A minibinder for a PepSY domain-containing protein

The surface covered by this binder was a patch of beta strands and a short loop on a PepSY domain-containing protein from Pseudoalteromonas. It offered hydrophobic side chains, charged ones and exposed backbone.

The target, possibly one domain of the full protein: MRLSVCLFLLGLFLTSNSALSAEKPTEQTITKKQAVELALASYAGRTLKITEQGDNFIVRILQSNGRIVDLKVNKMTGEVKKD

The starting minibinder, 94 residues long: SRPRRGVRRAIRRFTALARRLRSRELKEIFAAMVGNGIQILRIRSVAEARRKANNVLGNYARILERIVGEHSRDDAAIARAAIRTIRRFLRENQ

Predicted starting complex, target first:
Amino acid sequence: MRLSVCLFLLGLFLTSNSALSAEKPTEQTITKKQAVELALASYAGRTLKITEQGDNFIVRILQSNGRIVDLKVNKMTGEVKKD
Amino acid sequence: SRPRRGVRRAIRRFTALARRLRSRELKEIFAAMVGNGIQILRIRSVAEARRKANNVLGNYARILERIVGEHSRDDAAIARAAIRTIRRFLRENQ
Repeated sequence: MRLSVCLFLLGLFLTSNSALSAEKPTEQTITKKQAVELALASYAGRTLKITEQGDNFIVRILQSNGRIVDLKVNKMTGEVKKD
Repeated sequence: SRPRRGVRRAIRRFTALARRLRSRELKEIFAAMVGNGIQILRIRSVAEARRKANNVLGNYARILERIVGEHSRDDAAIARAAIRTIRRFLRENQ
């Protein structure tokens, strides 16, 4: 069994993960544009307003039936929660 | 019909009120109310038009009530005038 080959391939995989380095949210926050995109993935509609509230963006979406939903989007994780 | 006349009257009032708004958010909400009103005028069935108008305008009144405190005194007054217009429509078109 060639264990050293597996470790070498893992090393190359880690070094070639530069395309995945954009997924390091711990030191960077998501943008307002990303927050809107995440909110719209959960609730279809037209964005009326985005504000910031502590660790969250608050995204206000107007739905076609005339309802408004306010969504909290975590600046660090991108988790979407109905406000 | 009575529901259509009420919807036309509401559209005219929303259009006039919207010219006085400064808030982009409220201008977009009023534009959506007008657009929905225009679509309701195309409904042939009086009963369906009444149901749709009551539902859609009722939703907008609740939304405006929820957010009115976020706006300037002048814009809030305009939003409250629209809420009164909607509530009058709902009373008259039960």

The binder met this patch with helices 2 and 3. Its I29 rested on target L48 and I68, its Y60 lay against target G66, and its R66 formed a salt bridge with target D70 and a hydrogen bond to the backbone of target I68.

Nothing was measured in a lab: the structures were predicted, and each outcome was judged from the computed interface. Each candidate carried one edit to the incumbent, the best design so far, and was compared with it.

We begin on helix 3 with I67L, at an isoleucine that only grazed target R60. The candidate ranked worse and was dropped. It had no reliable predicted pose, and so faint a contact does not explain the loss, though the side chain's branching may have mattered.

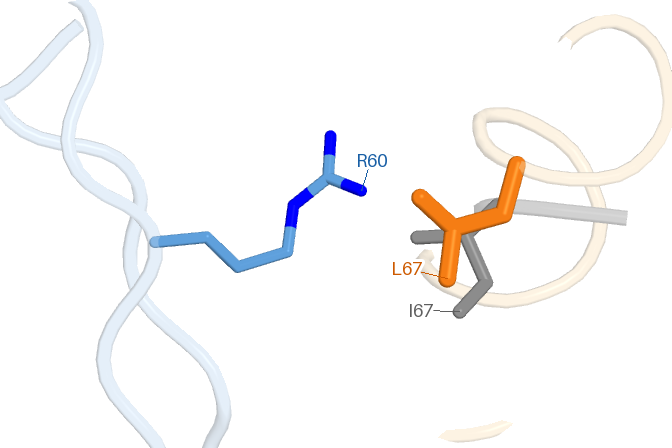
Binder edit I67L is shown near target R60, with the old side chain gray, the new one orange and the target residue blue. Only one of the repeated predictions is pictured each time, with dashes for its possible hydrogen bonds; the description keeps to bonds found in a majority of the models.

R24K exchanged one positive residue for another on helix 2, where the arginine had no lasting contact with the target. The edit was predicted to be harmless but brought no gain, so the incumbent stayed. Lysine made no steady contact either.

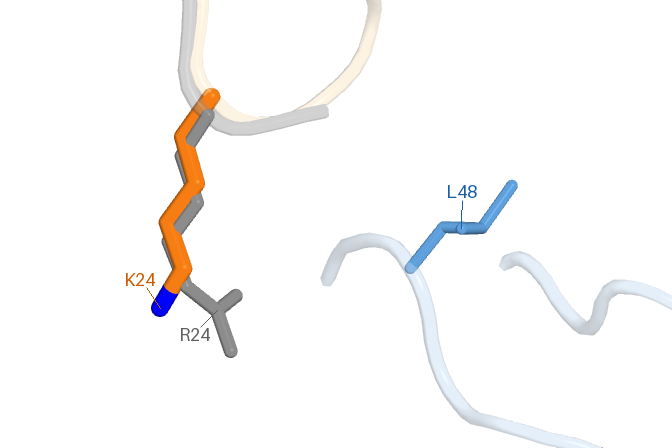
Binder edit R24K is shown with target L48.

N59Q lengthened an amide on helix 3 that brushed target N65, G66 and R67. The ranking hardly moved, and the edit was not kept. Glutamine still brushed target G66 and R67. Binder A32 gained packing on target L62 while binder R66 lost its backbone hydrogen bond, perhaps an even trade.

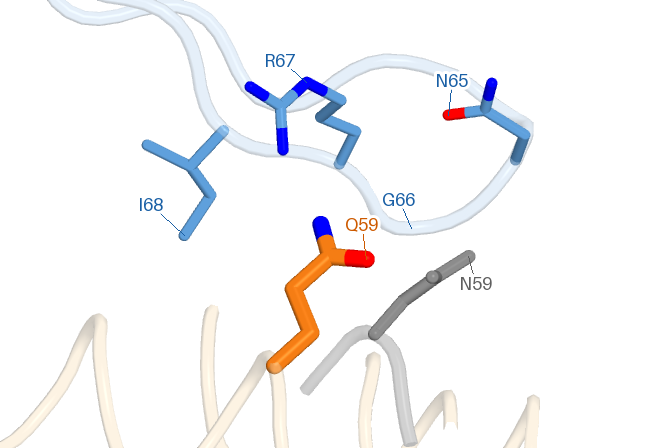
Binder edit N59Q appears beside target N65, G66, R67 and I68.

E28I replaced a helix 2 glutamate that lay against target L48. This candidate ranked far better and became the incumbent. Isoleucine kept that contact, and binder N59 and I63 settled against target G66, although binder R66 lost its hydrogen bond to target I68. A hydrophobic side chain probably suited the leucine better than a carboxylate, which is costly to shield from water.

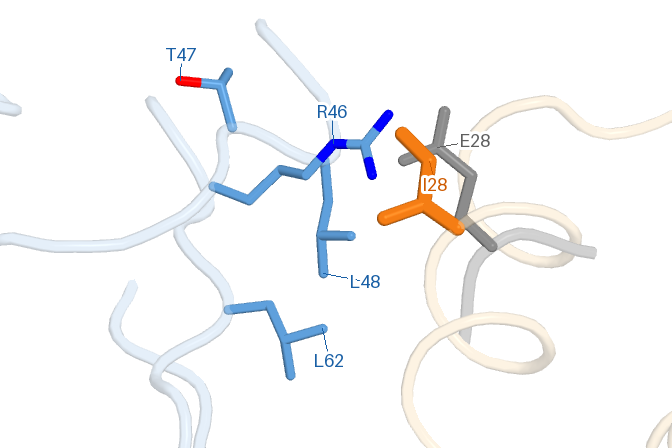
Binder edit E28I is drawn with target R46, T47, L48 and L62.

With I28 in place, G35R put arginine at a helix 2 glycine that had no steady target contact. It ranked worse and was set aside. Arginine found no partner. Binder I29 gained packing on target I68, but binder N59 lost a hydrogen bond to the target N65 backbone, and binder N59 and I63 came off target G66. The added bulk may have shifted the helices.

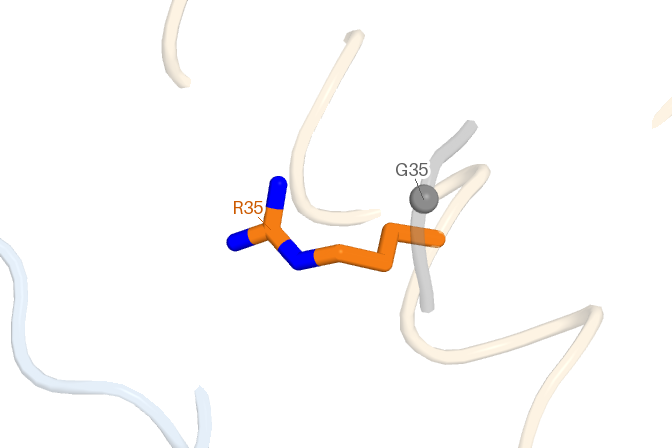
Binder edit G35R is shown with no target residue close enough to draw.

P3V changed a helix 1 proline that did not engage the target. The prediction was that it would be very harmful. The binder could no longer be placed with confidence, a result the contacts do not explain.

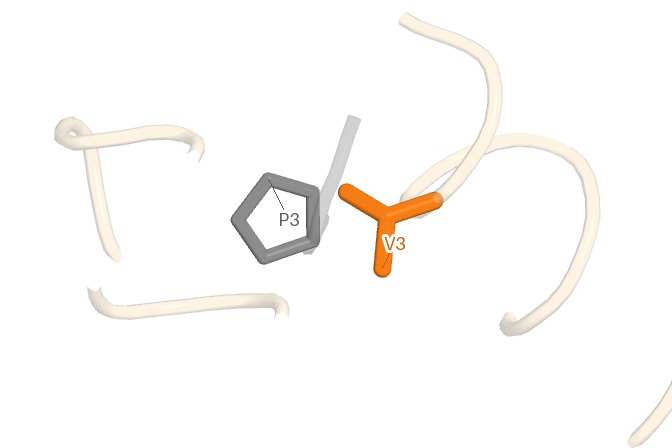
Binder edit P3V appears without any nearby target residue.

E70S removed a helix 3 glutamate that formed salt bridges with target K49 and R60. The candidate ranked far worse, and its pose was uncertain. Serine, short and neutral, presumably could not replace that charge pairing.

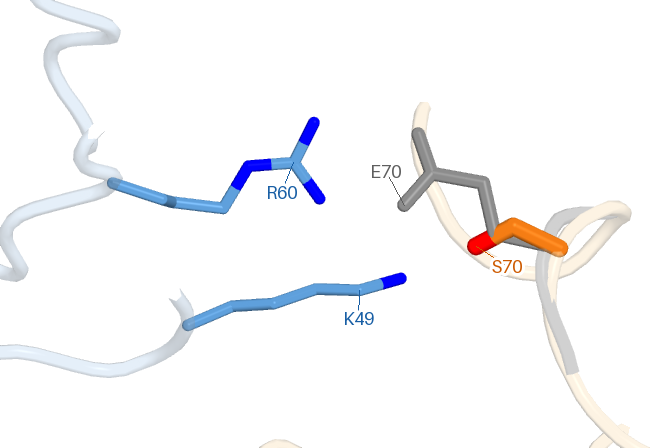
Binder edit E70S is shown with target K49 and R60.

N59E altered an asparagine that, in this incumbent, hydrogen-bonded to the backbone of target N65 and rested on target G66. It ranked far worse. Glutamate made a salt bridge with target R67, but the asparagine's contacts vanished, as did binder I63's packing on target G66 and R67. The new pairing apparently could not make up for the lost fit at the loop.

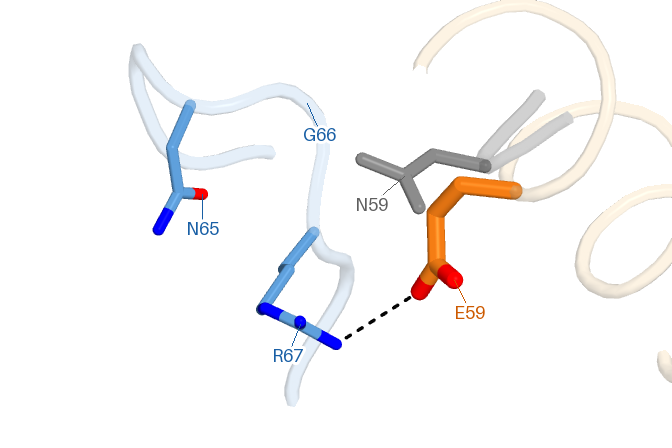
Binder edit N59E is drawn beside target N65, G66 and R67.

N59L put a hydrophobic residue of similar size in place of that same loop-contacting asparagine. This edit was predicted to be very harmful, and no dependable pose emerged. Leucine's side chain cannot donate a hydrogen bond, which likely mattered here.

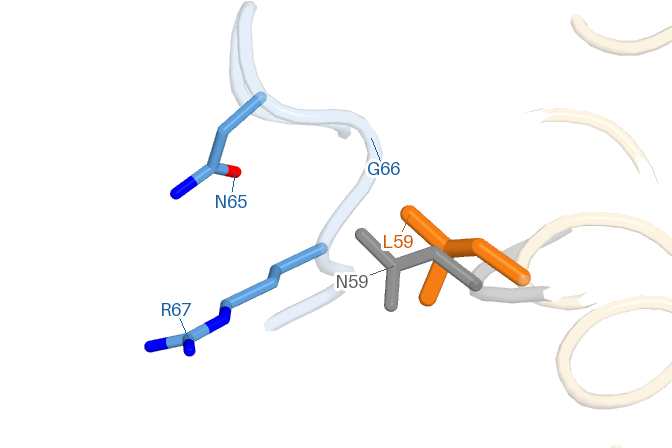
Binder edit N59L appears with target N65, G66 and R67.

On helix 2, E25Q neutralized a glutamate that lay across target L48 and K49 and made a salt bridge with target R60. The candidate ranked far worse, with no trustworthy placement. Since glutamine has nearly the same shape, the missing charge was the likely cause.

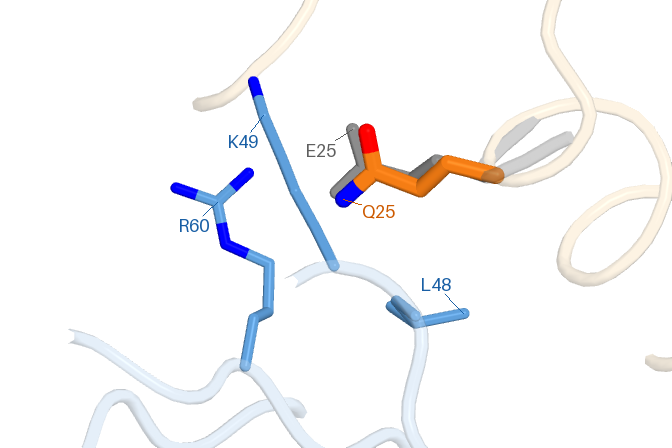
Binder edit E25Q is laid onto the earlier design's pose, with target L48, K49 and R60.

E70K reversed the charge that paired with target K49 and R60. The edit was predicted to do great harm, and the pose was left in doubt. Lysine would be expected to repel those positive neighbors.

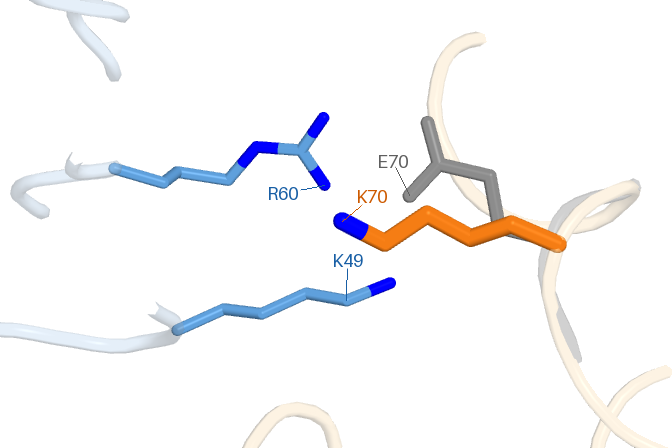
Binder edit E70K is overlaid on the earlier design's pose, beside target K49 and R60.

E25K made the same reversal at the glutamate touching target L48, K49 and R60. It ranked far worse and could not be positioned reliably. Together with E25Q, this suggested that the site needed a negative charge.

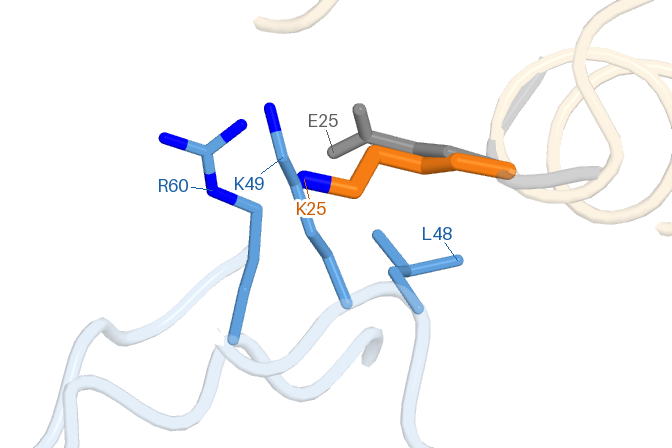
Binder edit E25K is superimposed on the earlier design's pose, with target L48, K49 and R60.

E70Y offered target K49 and R60 an aromatic ring in place of their salt-bridge partner. This candidate ranked far worse, without a convincing pose. Rings can interact favorably with cations, but tyrosine was apparently no substitute for the carboxylate.

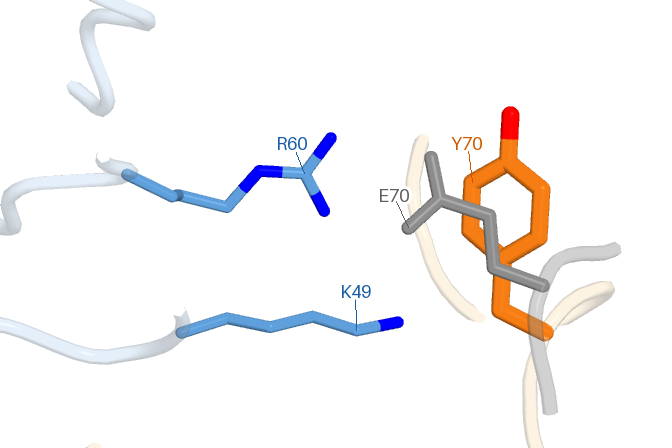
Binder edit E70Y is drawn with target K49 and R60.

N59H brought an imidazole to the position that contacted target N65 and G66. The edit was predicted to be harmful. Histidine hydrogen-bonded to the backbone of target G66 and I68 and leaned on target R67. Binder I29 gained packing on target I68, while binder I63 came off target G66 and R67. Retaining backbone bonds may explain why it cost less than glutamate or leucine.

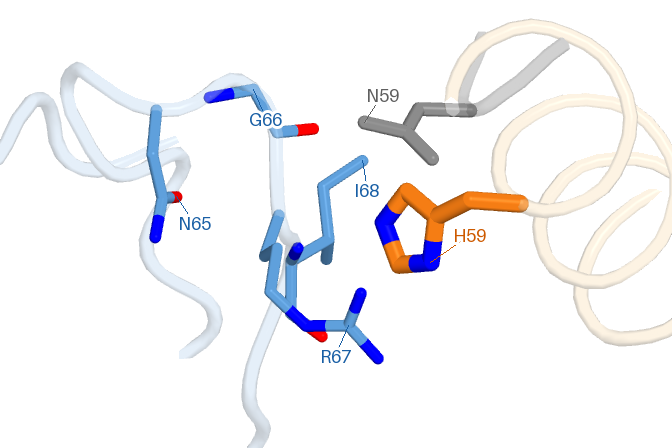
Binder edit N59H appears alongside target N65, G66, R67 and I68.

E70D kept the charge that engaged target K49 and R60 but shortened the side chain by one carbon. It ranked far worse and gave no reliable pose. Reach therefore seemed to matter as well as charge, although aspartate's poorer fit to helices may have contributed.

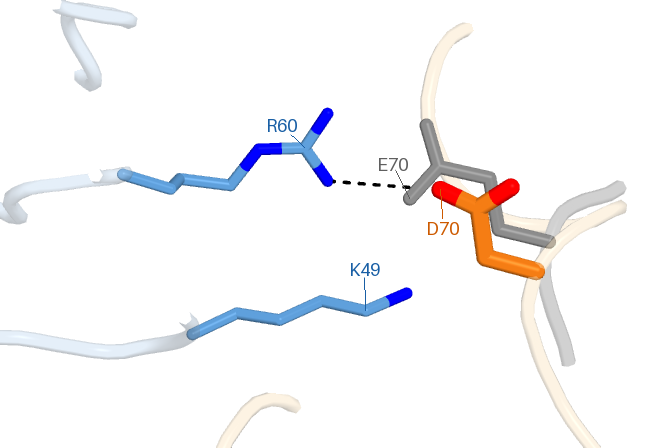
Binder edit E70D is shown beside target K49 and R60.

A77E added a charge on helix 4, at an alanine with no persistent target contact. It was predicted to be harmless, leaving the ranking about level and the incumbent in place. Glutamate did not engage the target either, which probably explains the indifference.

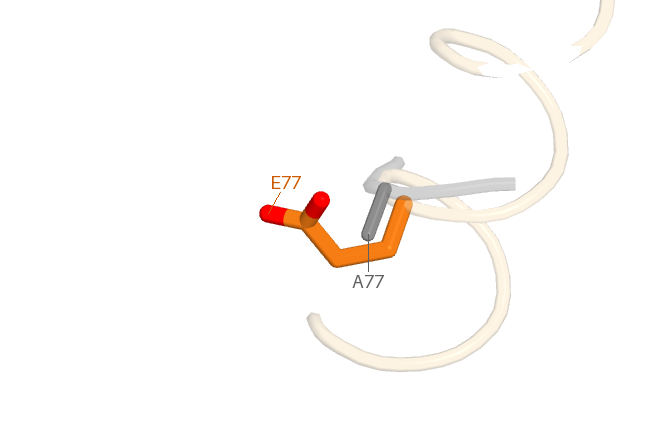
Binder edit A77E is shown with no target residue in drawing range.

P3I placed isoleucine at the helix 1 proline, which lay outside the interface. The candidate ranked worse. Isoleucine also made no steady contact, so any effect was presumably indirect, as with valine. Proline may have helped to start the helix.

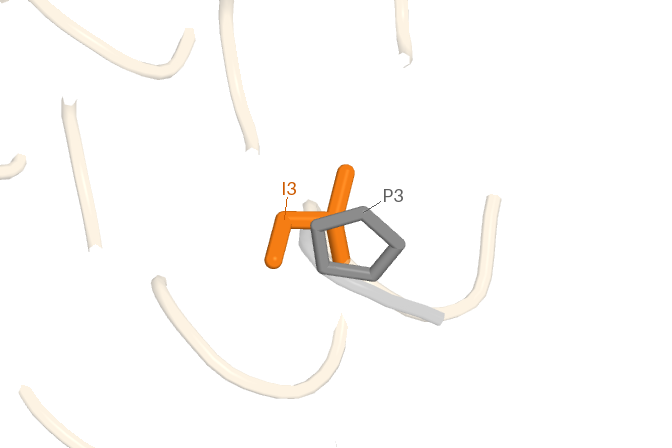
Binder edit P3I appears with no target residue near enough to include.

I63G removed a helix 3 side chain that rested on target G66, R67 and I68. The edit was predicted to be very helpful, and this candidate became the incumbent. Glycine only grazed target I68, but binder I29 now packed against that residue, binder N36 hydrogen-bonded to the backbone of target S64, and binder N59 reached target R67. Removing bulk may have let the helices sit closer to the target.

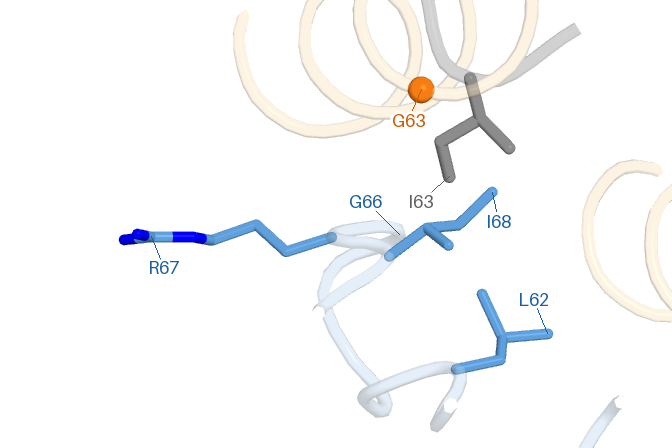
Binder edit I63G is drawn with target L62, G66, R67 and I68.

The best design overall carried E28I and I63G. It ranked far better than the start and had a confidently predicted interface.

Its sequence: SRPRRGVRRAIRRFTALARRLRSRELKIIFAAMVGNGIQILRIRSVAEARRKANNVLGNYARGLERIVGEHSRDDAAIARAAIRTIRRFLRENQ

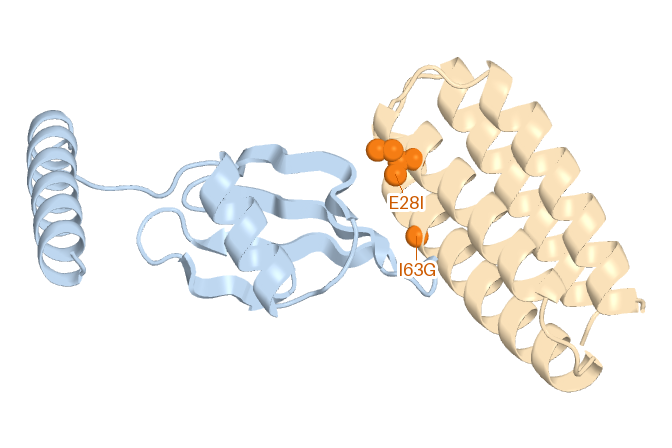
The final complex is shown with the target pale blue, the binder pale orange and the side chains that differ from the start as orange spheres.

So what did this target want from a binder? The predictions favored glutamates at binder positions 25 and 70, facing the positive patch of target K49 and R60. They favored hydrophobic packing on target L48, supplied by binder I28 with I29 beside it. Near the loop, they favored asparagine at binder 59, bonded to the target N65 backbone, and glycine over isoleucine at binder 63. Glutamine at 59 was tolerated, but was tried only in the starting design, where that position made little contact. Binder N36, V56, Y60 and R66 also lined the final interface, though their preferences, like those of I29, went untested.

The predictions argued against neutralizing or reversing either key glutamate, shortening binder E70, or trading binder N59 for an acidic, hydrophobic or aromatic residue. They also favored keeping binder I67, which finally lay against target R60, and leaving binder P3 and G35 alone, even though neither made steady contact with the target.